# Nanobody designs against the antidote protein VapI

The target is the plasmid maintenance system antidote protein VapI from Micrococcales.

Target sequence: MPNRNGSTLLDRTVAGEVRAEIARHRDVSVSHIAEALDIRRATLSARLNGHVPFSPSLLSDVAQLLGTSASALTARAEALIANSDRASA

Starting nanobody, numbered sequentially along the chain: EVQLVESGGGLVQTGDSLRLSCAASGSAFYGWNMAWFRQAPGKQRELVARVAFIGGTDYADFAKVRFTISRDTAKQTVYLQMSSLRPEDTAVYYCAVIRRKGAYWGQGTQVTVSS

Here is the predicted structure of the unmutated complex.
């Protein structure tokens, strides 16, 4: 069934892809990223947990720190959602 | 507060090699980028090399053949390996930690290359 909160699902799926990317870097923690961006750890954690959407600028900053791009992470998230929709059909 | 401690500068001869080190102390080493800049007398401060938080390096044209930037995250240190030094490389070399809200600068280390 279509979900009028597709942005909410996308926000959570993007958060999941960011968490996965962080996990690929053993020496890097959420606290390390927050410090590099001069933001509170709690601010970053709220986005990573999917409670608050990443802004485009924050997503871009985090992605850059992780050696990737906001567009790449978003594309991965969109592909996951699209595959889930096809499987349902 | 981040403090940067530079070392490895000195007087060398044309053709020599030097390795500059920059160790971060105080708060975390986890800046957006770390970089080396240099400033010769009467010239503007110019980028030499930078290394991103994860991975990638970038060099000024004059440096890309003769200089190598590297990073040891465990030691919270960035290095600049300089080879085939020339008199025009004479400058104060500065380490920088670049964060979103600004940069932290070391005090600089003098490199002097005699002919």
């Amino acid at each position: 069934m279509p979900n009028r909160n597709g942005s909410t699902l996308l926000d959570r799926t993007v958060a999941g892809e960011v968490r996965a990317e962080i996990a690929r870097h053993r020496d890097v923690s959420v606290s390390h990223i927050a410090e590099a961006l001069d933001i509170r750890r709690a601010t970053l954690s709220a986005r990573l947990n999917g409670h608050v959407p990443f802004s485009p600028s924050l997503l871009s900053d985090v992605a850059q720190l992780l050696g990737t791009s906001a567009s790449a992470l978003t594309a991965r998230a969109e592909a996951l959602i699209a595959n889930s929709d096809r499987a349902s059909a | 507060e981040v403090q940067l401690v530079e070392s490895g500068g000195g007087l060398v001869q044309t053709g020599d090699s030097l390795r500059l080190s920059c160790a971060a102390s105080g708060s975390a080493f986890y800046g957006w980028n770390m970089a080396w800049f240099r400033q010769a007398p009467g010239k503007q401060r110019e980028l030499v090399a930078r290394v991103a938080f994860i991975g990638g390096t970038d060099y000024a044209d004059f440096a890309k053949v003769r200089f190598t930037i590297s990073r040891d995250t465990a030691k919270q240190t960035v290095y600049l390996q300089m080879s085939s030094l020339r008199p025009e490389d004479t400058a104060v070399y500065y380490c920088a930690v670049i964060r979103r809200k600004g940069a932290y600068w070391g005090q600089g280390t003098q490199v002097t290359v005699s002919s």

All structures and binding effects here are computed estimates that would need confirming by experiment.

## Design 1: G102S

Gly102, in the binder's CDR3, has no stable contact with the target. Against VapI, the G102S variant is predicted to perform better than the starting design, and it becomes the incumbent.

Ser102 hydrogen-bonds to target Asp38 through both its backbone and its hydroxyl. Nearby, binder Arg99 now packs against target Ala36, and binder Arg100 pairs backbone to backbone with that alanine. A small donor suits a carboxylate and probably helps anchor the loop.

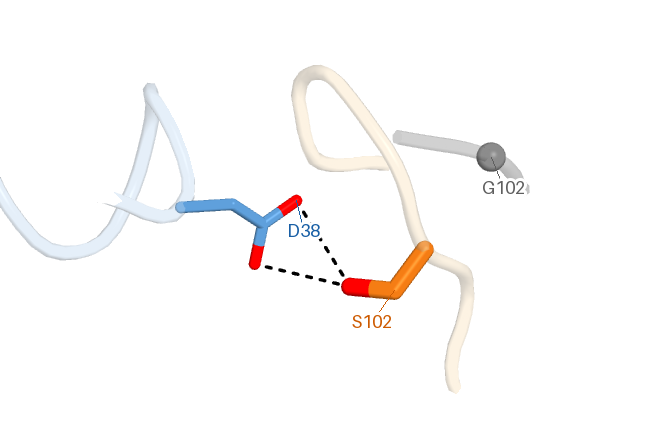
G102S beside Asp38, with the old side chain in gray, the new one in orange and target residues in blue. Only one of the repeated predictions is pictured each time, with dashes for its possible hydrogen bonds; the description keeps to bonds found in a majority of the models.

## Design 2: Y30F

Tyr30 in CDR1 rests against target His32, on a helix. The predicted effect of Y30F is weaker binding, so Tyr30 stays.

Phe30 still packs on His32, but CDR3 loosens: Arg99 gains a salt bridge to target Asp38 while leaving Glu35 and Ala36, and Arg100 loses its backbone bond to Ala36. A polar group on the ring may help seat the binder, though no hydrogen bond from the tyrosine is evident.

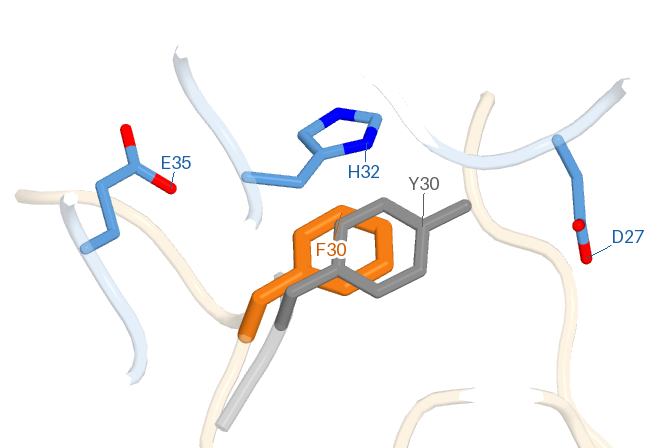
Y30F with target Asp27, His32 and Glu35.

## Design 3: A28K

The binder's Ala28, in CDR1, packs against target Glu35. With A28K, the binder is predicted to hold the target much less firmly, and the change is dropped.

The model finds no reliable pose. Lysine could in principle pair with the glutamate, but its long chain may not fit where a methyl group sat.

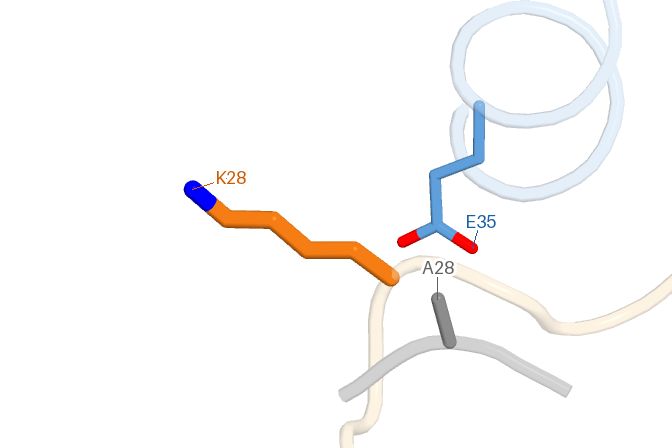
A28K laid onto the earlier design's pose, next to target Glu35.

## Design 4: Y30N

This change replaces the ring that lies on target His32 with a short amide. In the presence of Y30N, predicted binding appears greatly diminished, and the incumbent stands.

No dependable arrangement of the complex emerges. Asparagine is polar but lacks the reach and broad face of tyrosine, which suggests that aromatic packing matters here.

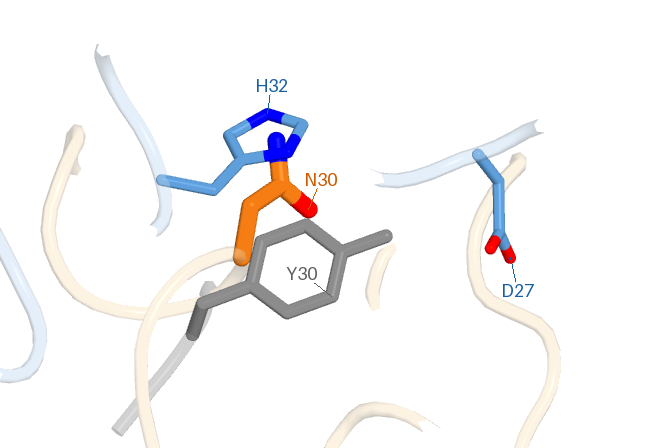
Y30N laid onto the earlier design's pose, with target Asp27 and His32.

## Design 5: S27T

Ser27 in the binder's CDR1 only grazes target Glu35. In the S27T variant, the modelled interaction is preserved at about the same strength, and the incumbent keeps its serine.

Thr27 brushes Glu35 just as lightly. The added methyl seems to find neither a useful contact nor an obstacle.

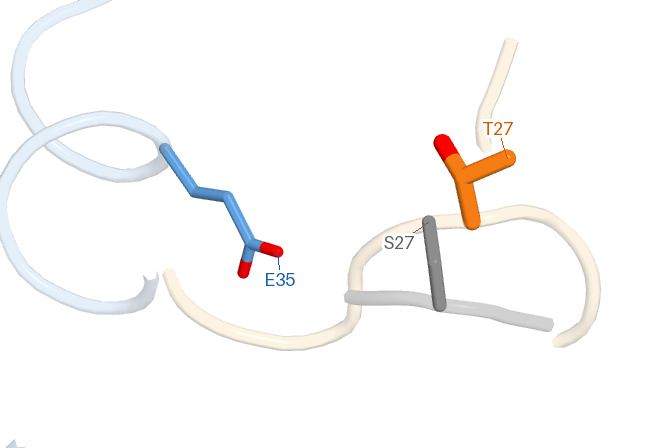
S27T near target Glu35.

## Design 6: R100V

Arg100 in CDR3 packs on target Leu37 and Asp61, forms a salt bridge with Asp61 and bonds to the backbone of Ala36. The R100V variant is predicted to perform far worse than the incumbent and is set aside.

Its placement on the target is uncertain. Valine offers nothing polar in an acidic neighborhood, which may be the difficulty, but this does not establish that the salt bridge itself is required.

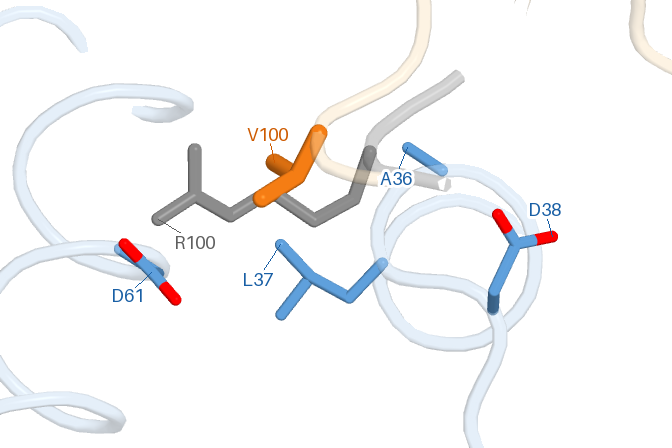
R100V with target Ala36, Leu37, Asp38 and Asp61.

## Design 7: F53L

Phe53 in CDR2 sits among target Val28, His32, Ile33, Ala36 and Leu65, a mostly nonpolar patch. The expected effect of F53L is that binding weakens, so Phe53 is retained.

Leu53 reaches only Leu65, although neighboring Ile54 picks up target Val28. Leucine is hydrophobic enough but apparently too small to cover the surface that the ring spans.

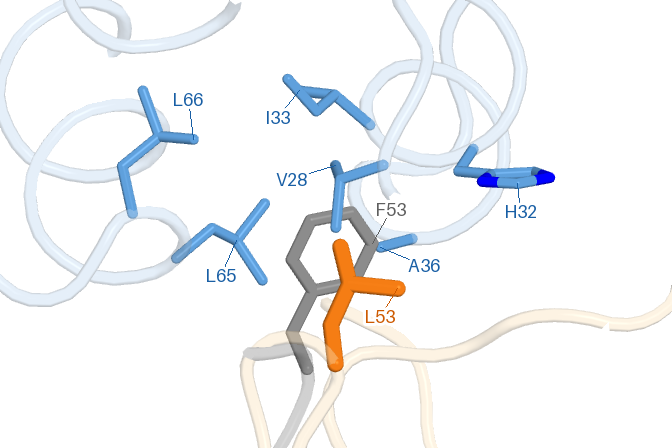
F53L among target Val28, His32, Ile33, Ala36, Leu65 and Leu66.

## Design 8: S102T

Ser102 hydrogen-bonds to target Asp38 through backbone and side chain. With S102T, the binder is expected to grip the target far less firmly, and serine stays.

No convincing pose is found. Threonine keeps the hydroxyl, so its branching methyl may crowd the site or disfavor the loop shape that presents these donors.

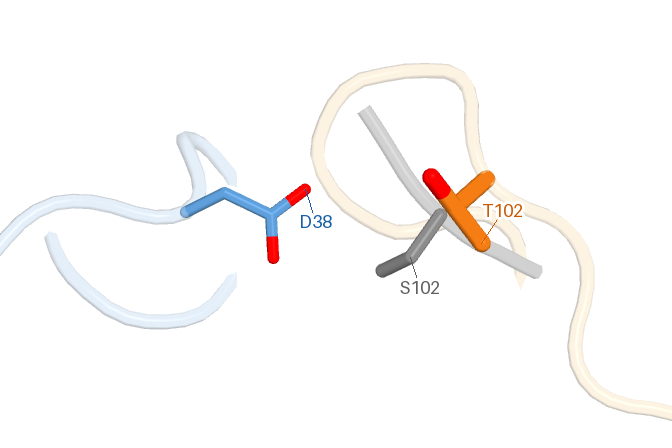
S102T laid onto the earlier design's pose, beside target Asp38.

## Design 9: F29K, G31W and R100E

In CDR1, Phe29 has no lasting target contact and Gly31 only skims Ala36. In CDR3, Arg100 engages target Ala36, Leu37 and Asp61. With these changes, predicted binding appears diminished, and none is kept.

The pose shifts. Lys29 takes over the salt bridge to Asp61, Trp31 finds no steady partner, and Glu100 packs on target Ser69, hydrogen-bonding to Ser71 and, through its backbone, to Gln64. Binder Tyr30 leaves His32, Ile54 gains Val28, and Trp32 trades Leu37 and Asp61 for packing and a hydrogen bond at Ala36. Repulsion between Glu100 and Asp61 could drive the move, but no change is isolated.

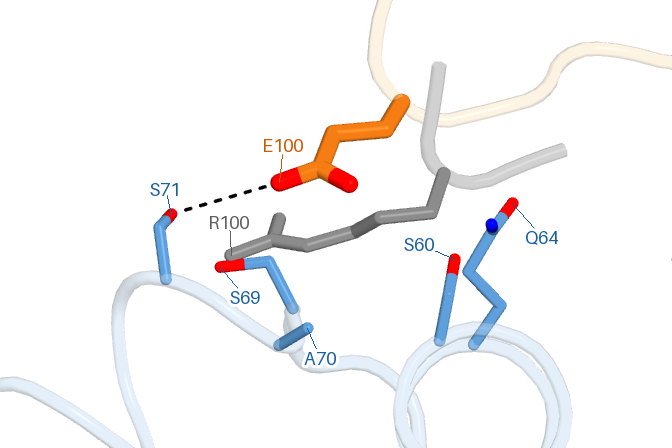
R100E, with the old binder laid onto the new pose, near target Ser60, Gln64, Ser69, Ala70 and Ser71.

## Design 10: Y30W

Here Tyr30, which packs on target His32, becomes a larger aromatic. In the Y30W variant, the computed interaction is strengthened, and this design is the new incumbent.

Trp30 keeps the packing and adds a hydrogen bond to His32. The indole combines a broad face with an NH donor, plausibly supplying what phenylalanine and asparagine each offer only in part.

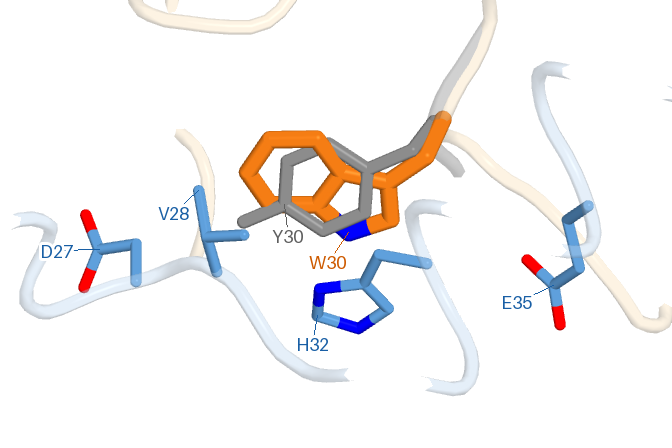
Y30W with target Asp27, Val28, His32 and Glu35.

## Design 11: I54Q

Ile54 in CDR2 packs against target His25 and Leu66. The I54Q variant is predicted to perform much worse than the incumbent, so isoleucine remains.

Gln54 loses both partners and rests on target Gly67 instead. A polar amide is probably a poor substitute for hydrocarbon against the leucine.

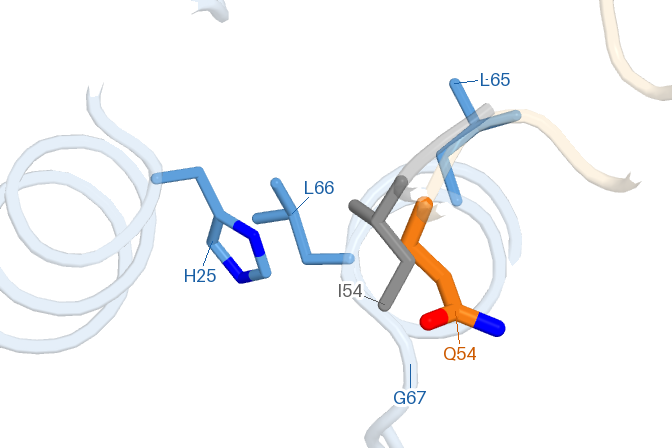
I54Q with target His25, Leu65, Leu66 and Gly67.

## Design 12: W30Q

Trp30 both packs on target His32 and hydrogen-bonds to it. The predicted effect of W30Q is far weaker binding, and the change is discarded.

The complex has no trustworthy pose. Glutamine can donate a hydrogen bond, but as with asparagine, that appears insufficient without a ring.

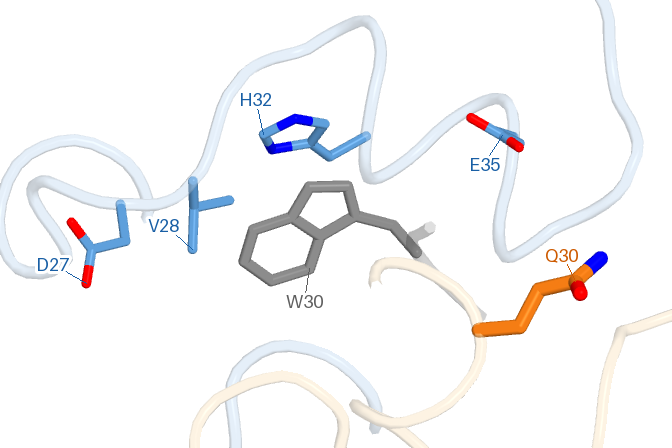
W30Q with target Asp27, Val28, His32 and Glu35.

## Design 13: A52N, R100T and K101N

Ala52 in CDR2 makes no persistent target contact. Arg100 packs on target Leu37, salt-bridges to Asp61 and makes backbone bonds to Ala36 and Asp38. Lys101 packs on Asp38 and bonds to it through its backbone. With these changes, the binder is predicted to hold the target more firmly, and all three pass into the incumbent.

Asn52 remains out of contact, and Asn101 keeps the lysine's interactions. Thr100 retains Ala36 and Leu37 but gives up Asp38 and Asp61. The contacts do not explain the gain, and no single change can be credited. The salt bridge is evidently dispensable in this combination. Since threonine is shaped like valine, its hydroxyl or the accompanying changes may account for the contrast with R100V.

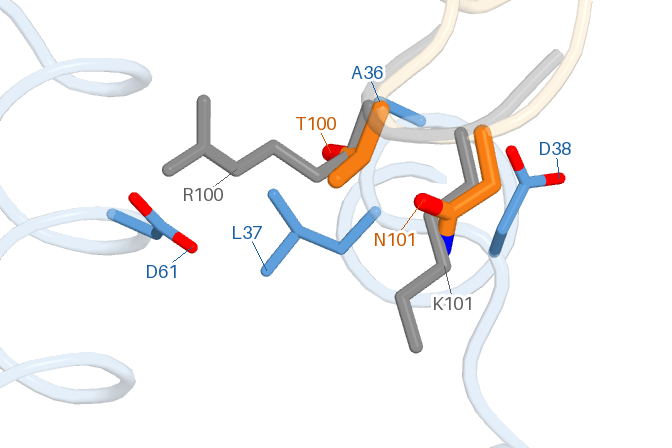
R100T and K101N with target Ala36, Leu37, Asp38 and Asp61.

## Design 14: W30Y, T100R and S102G

These changes restore three starting residues. In the incumbent, Trp30 touches target Asp27 and bonds to His32, Thr100 meets Ala36 and Leu37, and Ser102 bonds to Asp38. With the reversions, modelled binding appears sharply diminished, and they are rejected.

Tyr30 keeps only its His32 packing. Arg100 regains the Asp61 salt bridge but lacks the Ala36 bond, and Gly102 disengages. Arg99 also leaves Ala36 and Asp38, while Asn101 loses its backbone bond to Asp38. The loss fits the earlier gains from Trp30 and Ser102, though each reversion's share is unknown.

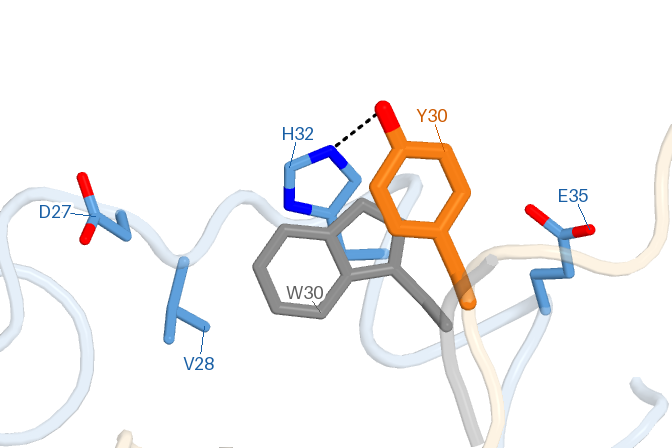
W30Y with target Asp27, Val28, His32 and Glu35.

## Design 15: G31A, I54S and R99W

Gly31 lightly touches target Ala36, and Ile54 packs on His25 and Leu66. Arg99 lies along target Glu35, Ala36 and Asp38, hydrogen-bonding to the Glu35 backbone. In this variant, the predicted interaction is greatly weakened, leaving the incumbent in place.

The binder adopts a different pose. Ala31 and Ser54 have no stable partners, while Trp99 packs on His32, Glu35 and Ala36 without the hydrogen bond. Losing hydrophobic bulk at 54 echoes I54Q, and removing a positive charge beside acidic residues may also cost, but the effects cannot be separated.

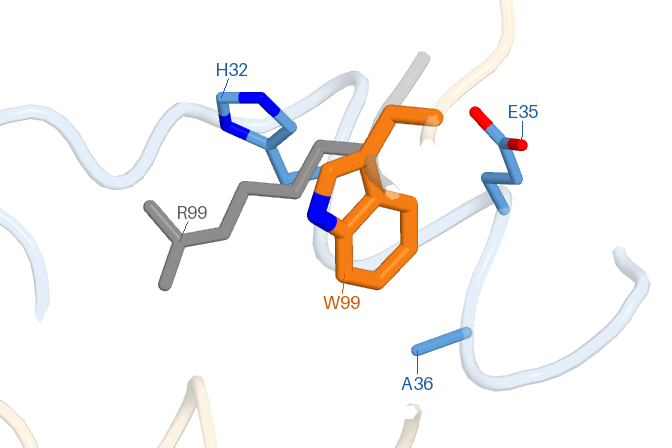
R99W, with the old binder laid onto the new pose, beside target His32, Glu35 and Ala36.

## Design 16: S27G

Binder Ser27 makes only glancing contact with target Glu35. The S27G variant is predicted to perform far worse than the incumbent and is not kept.

No pose is well supported, which so slight a contact does not explain. Since threonine is tolerated here, glycine may make CDR1 too flexible.

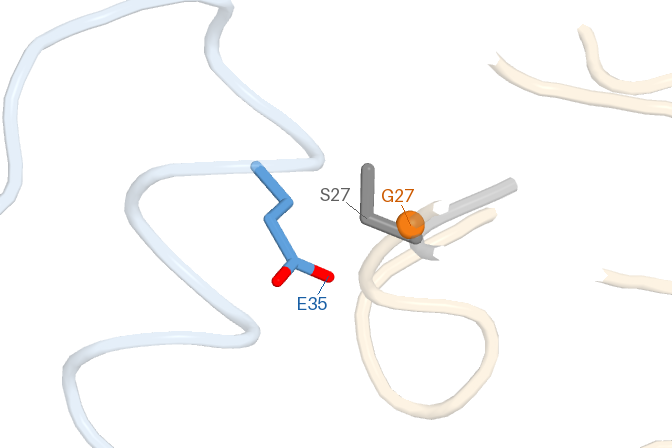
S27G laid onto the earlier design's pose, near target Glu35.

## Design 17: A103S

Ala103 in CDR3 has no steady contact with the target. The expected effect of A103S is that binding gets much weaker, so alanine stays.

The binder cannot be placed reliably, and direct contacts offer no explanation. The hydroxyl might disturb the loop that carries neighboring Ser102.

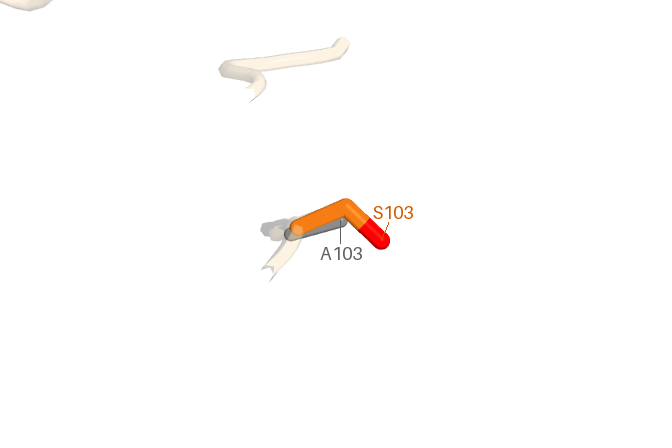
A103S laid onto the earlier design's pose, with no target residue close enough to draw.

## The best design

Design 13 is the best overall, carrying Y30W, A52N, R100T, K101N and G102S. It is predicted to bind far better than the start, with a confidently modelled interface.

Final sequence: EVQLVESGGGLVQTGDSLRLSCAASGSAFWGWNMAWFRQAPGKQRELVARVNFIGGTDYADFAKVRFTISRDTAKQTVYLQMSSLRPEDTAVYYCAVIRTNSAYWGQGTQVTVSS

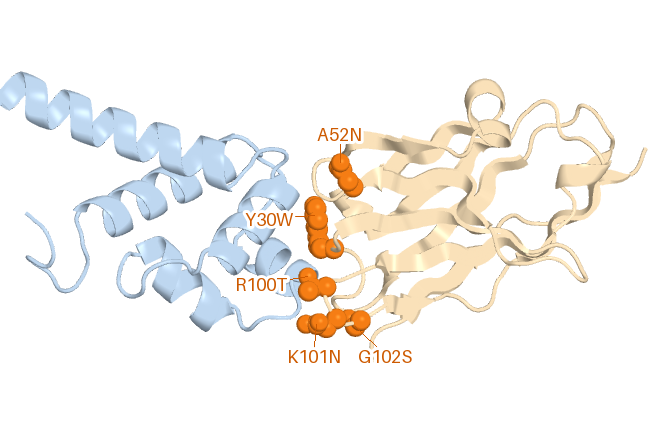
The whole final complex, with the target in pale blue, the binder in pale orange and side chains that differ from the start as orange spheres.

## What VapI wants from a binder

The predictions favor large hydrophobic side chains against the target's helices. Binder position 30 does best as tryptophan, which both covers His32 and hydrogen-bonds to it. Phe53 spans the patch from Val28 to Leu65, and Ile54 supplies nonpolar bulk against His25 and Leu66. Binder Trp32, never varied, packs on Leu37, Asp61, Gln64 and Leu65.

In CDR3, the predictions favor a polar loop running along target Glu35 to Asp38, held largely by hydrogen bonds involving backbone atoms. Arg99 meets Glu35, Thr100 pairs with Ala36, and Asn101 and a small, unbranched Ser102 engage Asp38. A salt bridge to Asp61 is not essential.

They disfavor nonaromatic residues at binder position 30, leucine at 53, polar residues at 54, valine in place of Arg100 and threonine at 102. Positions with little or no contact also need care, since glycine at 27, lysine at 28 and serine at 103 each bring a large predicted loss of binding.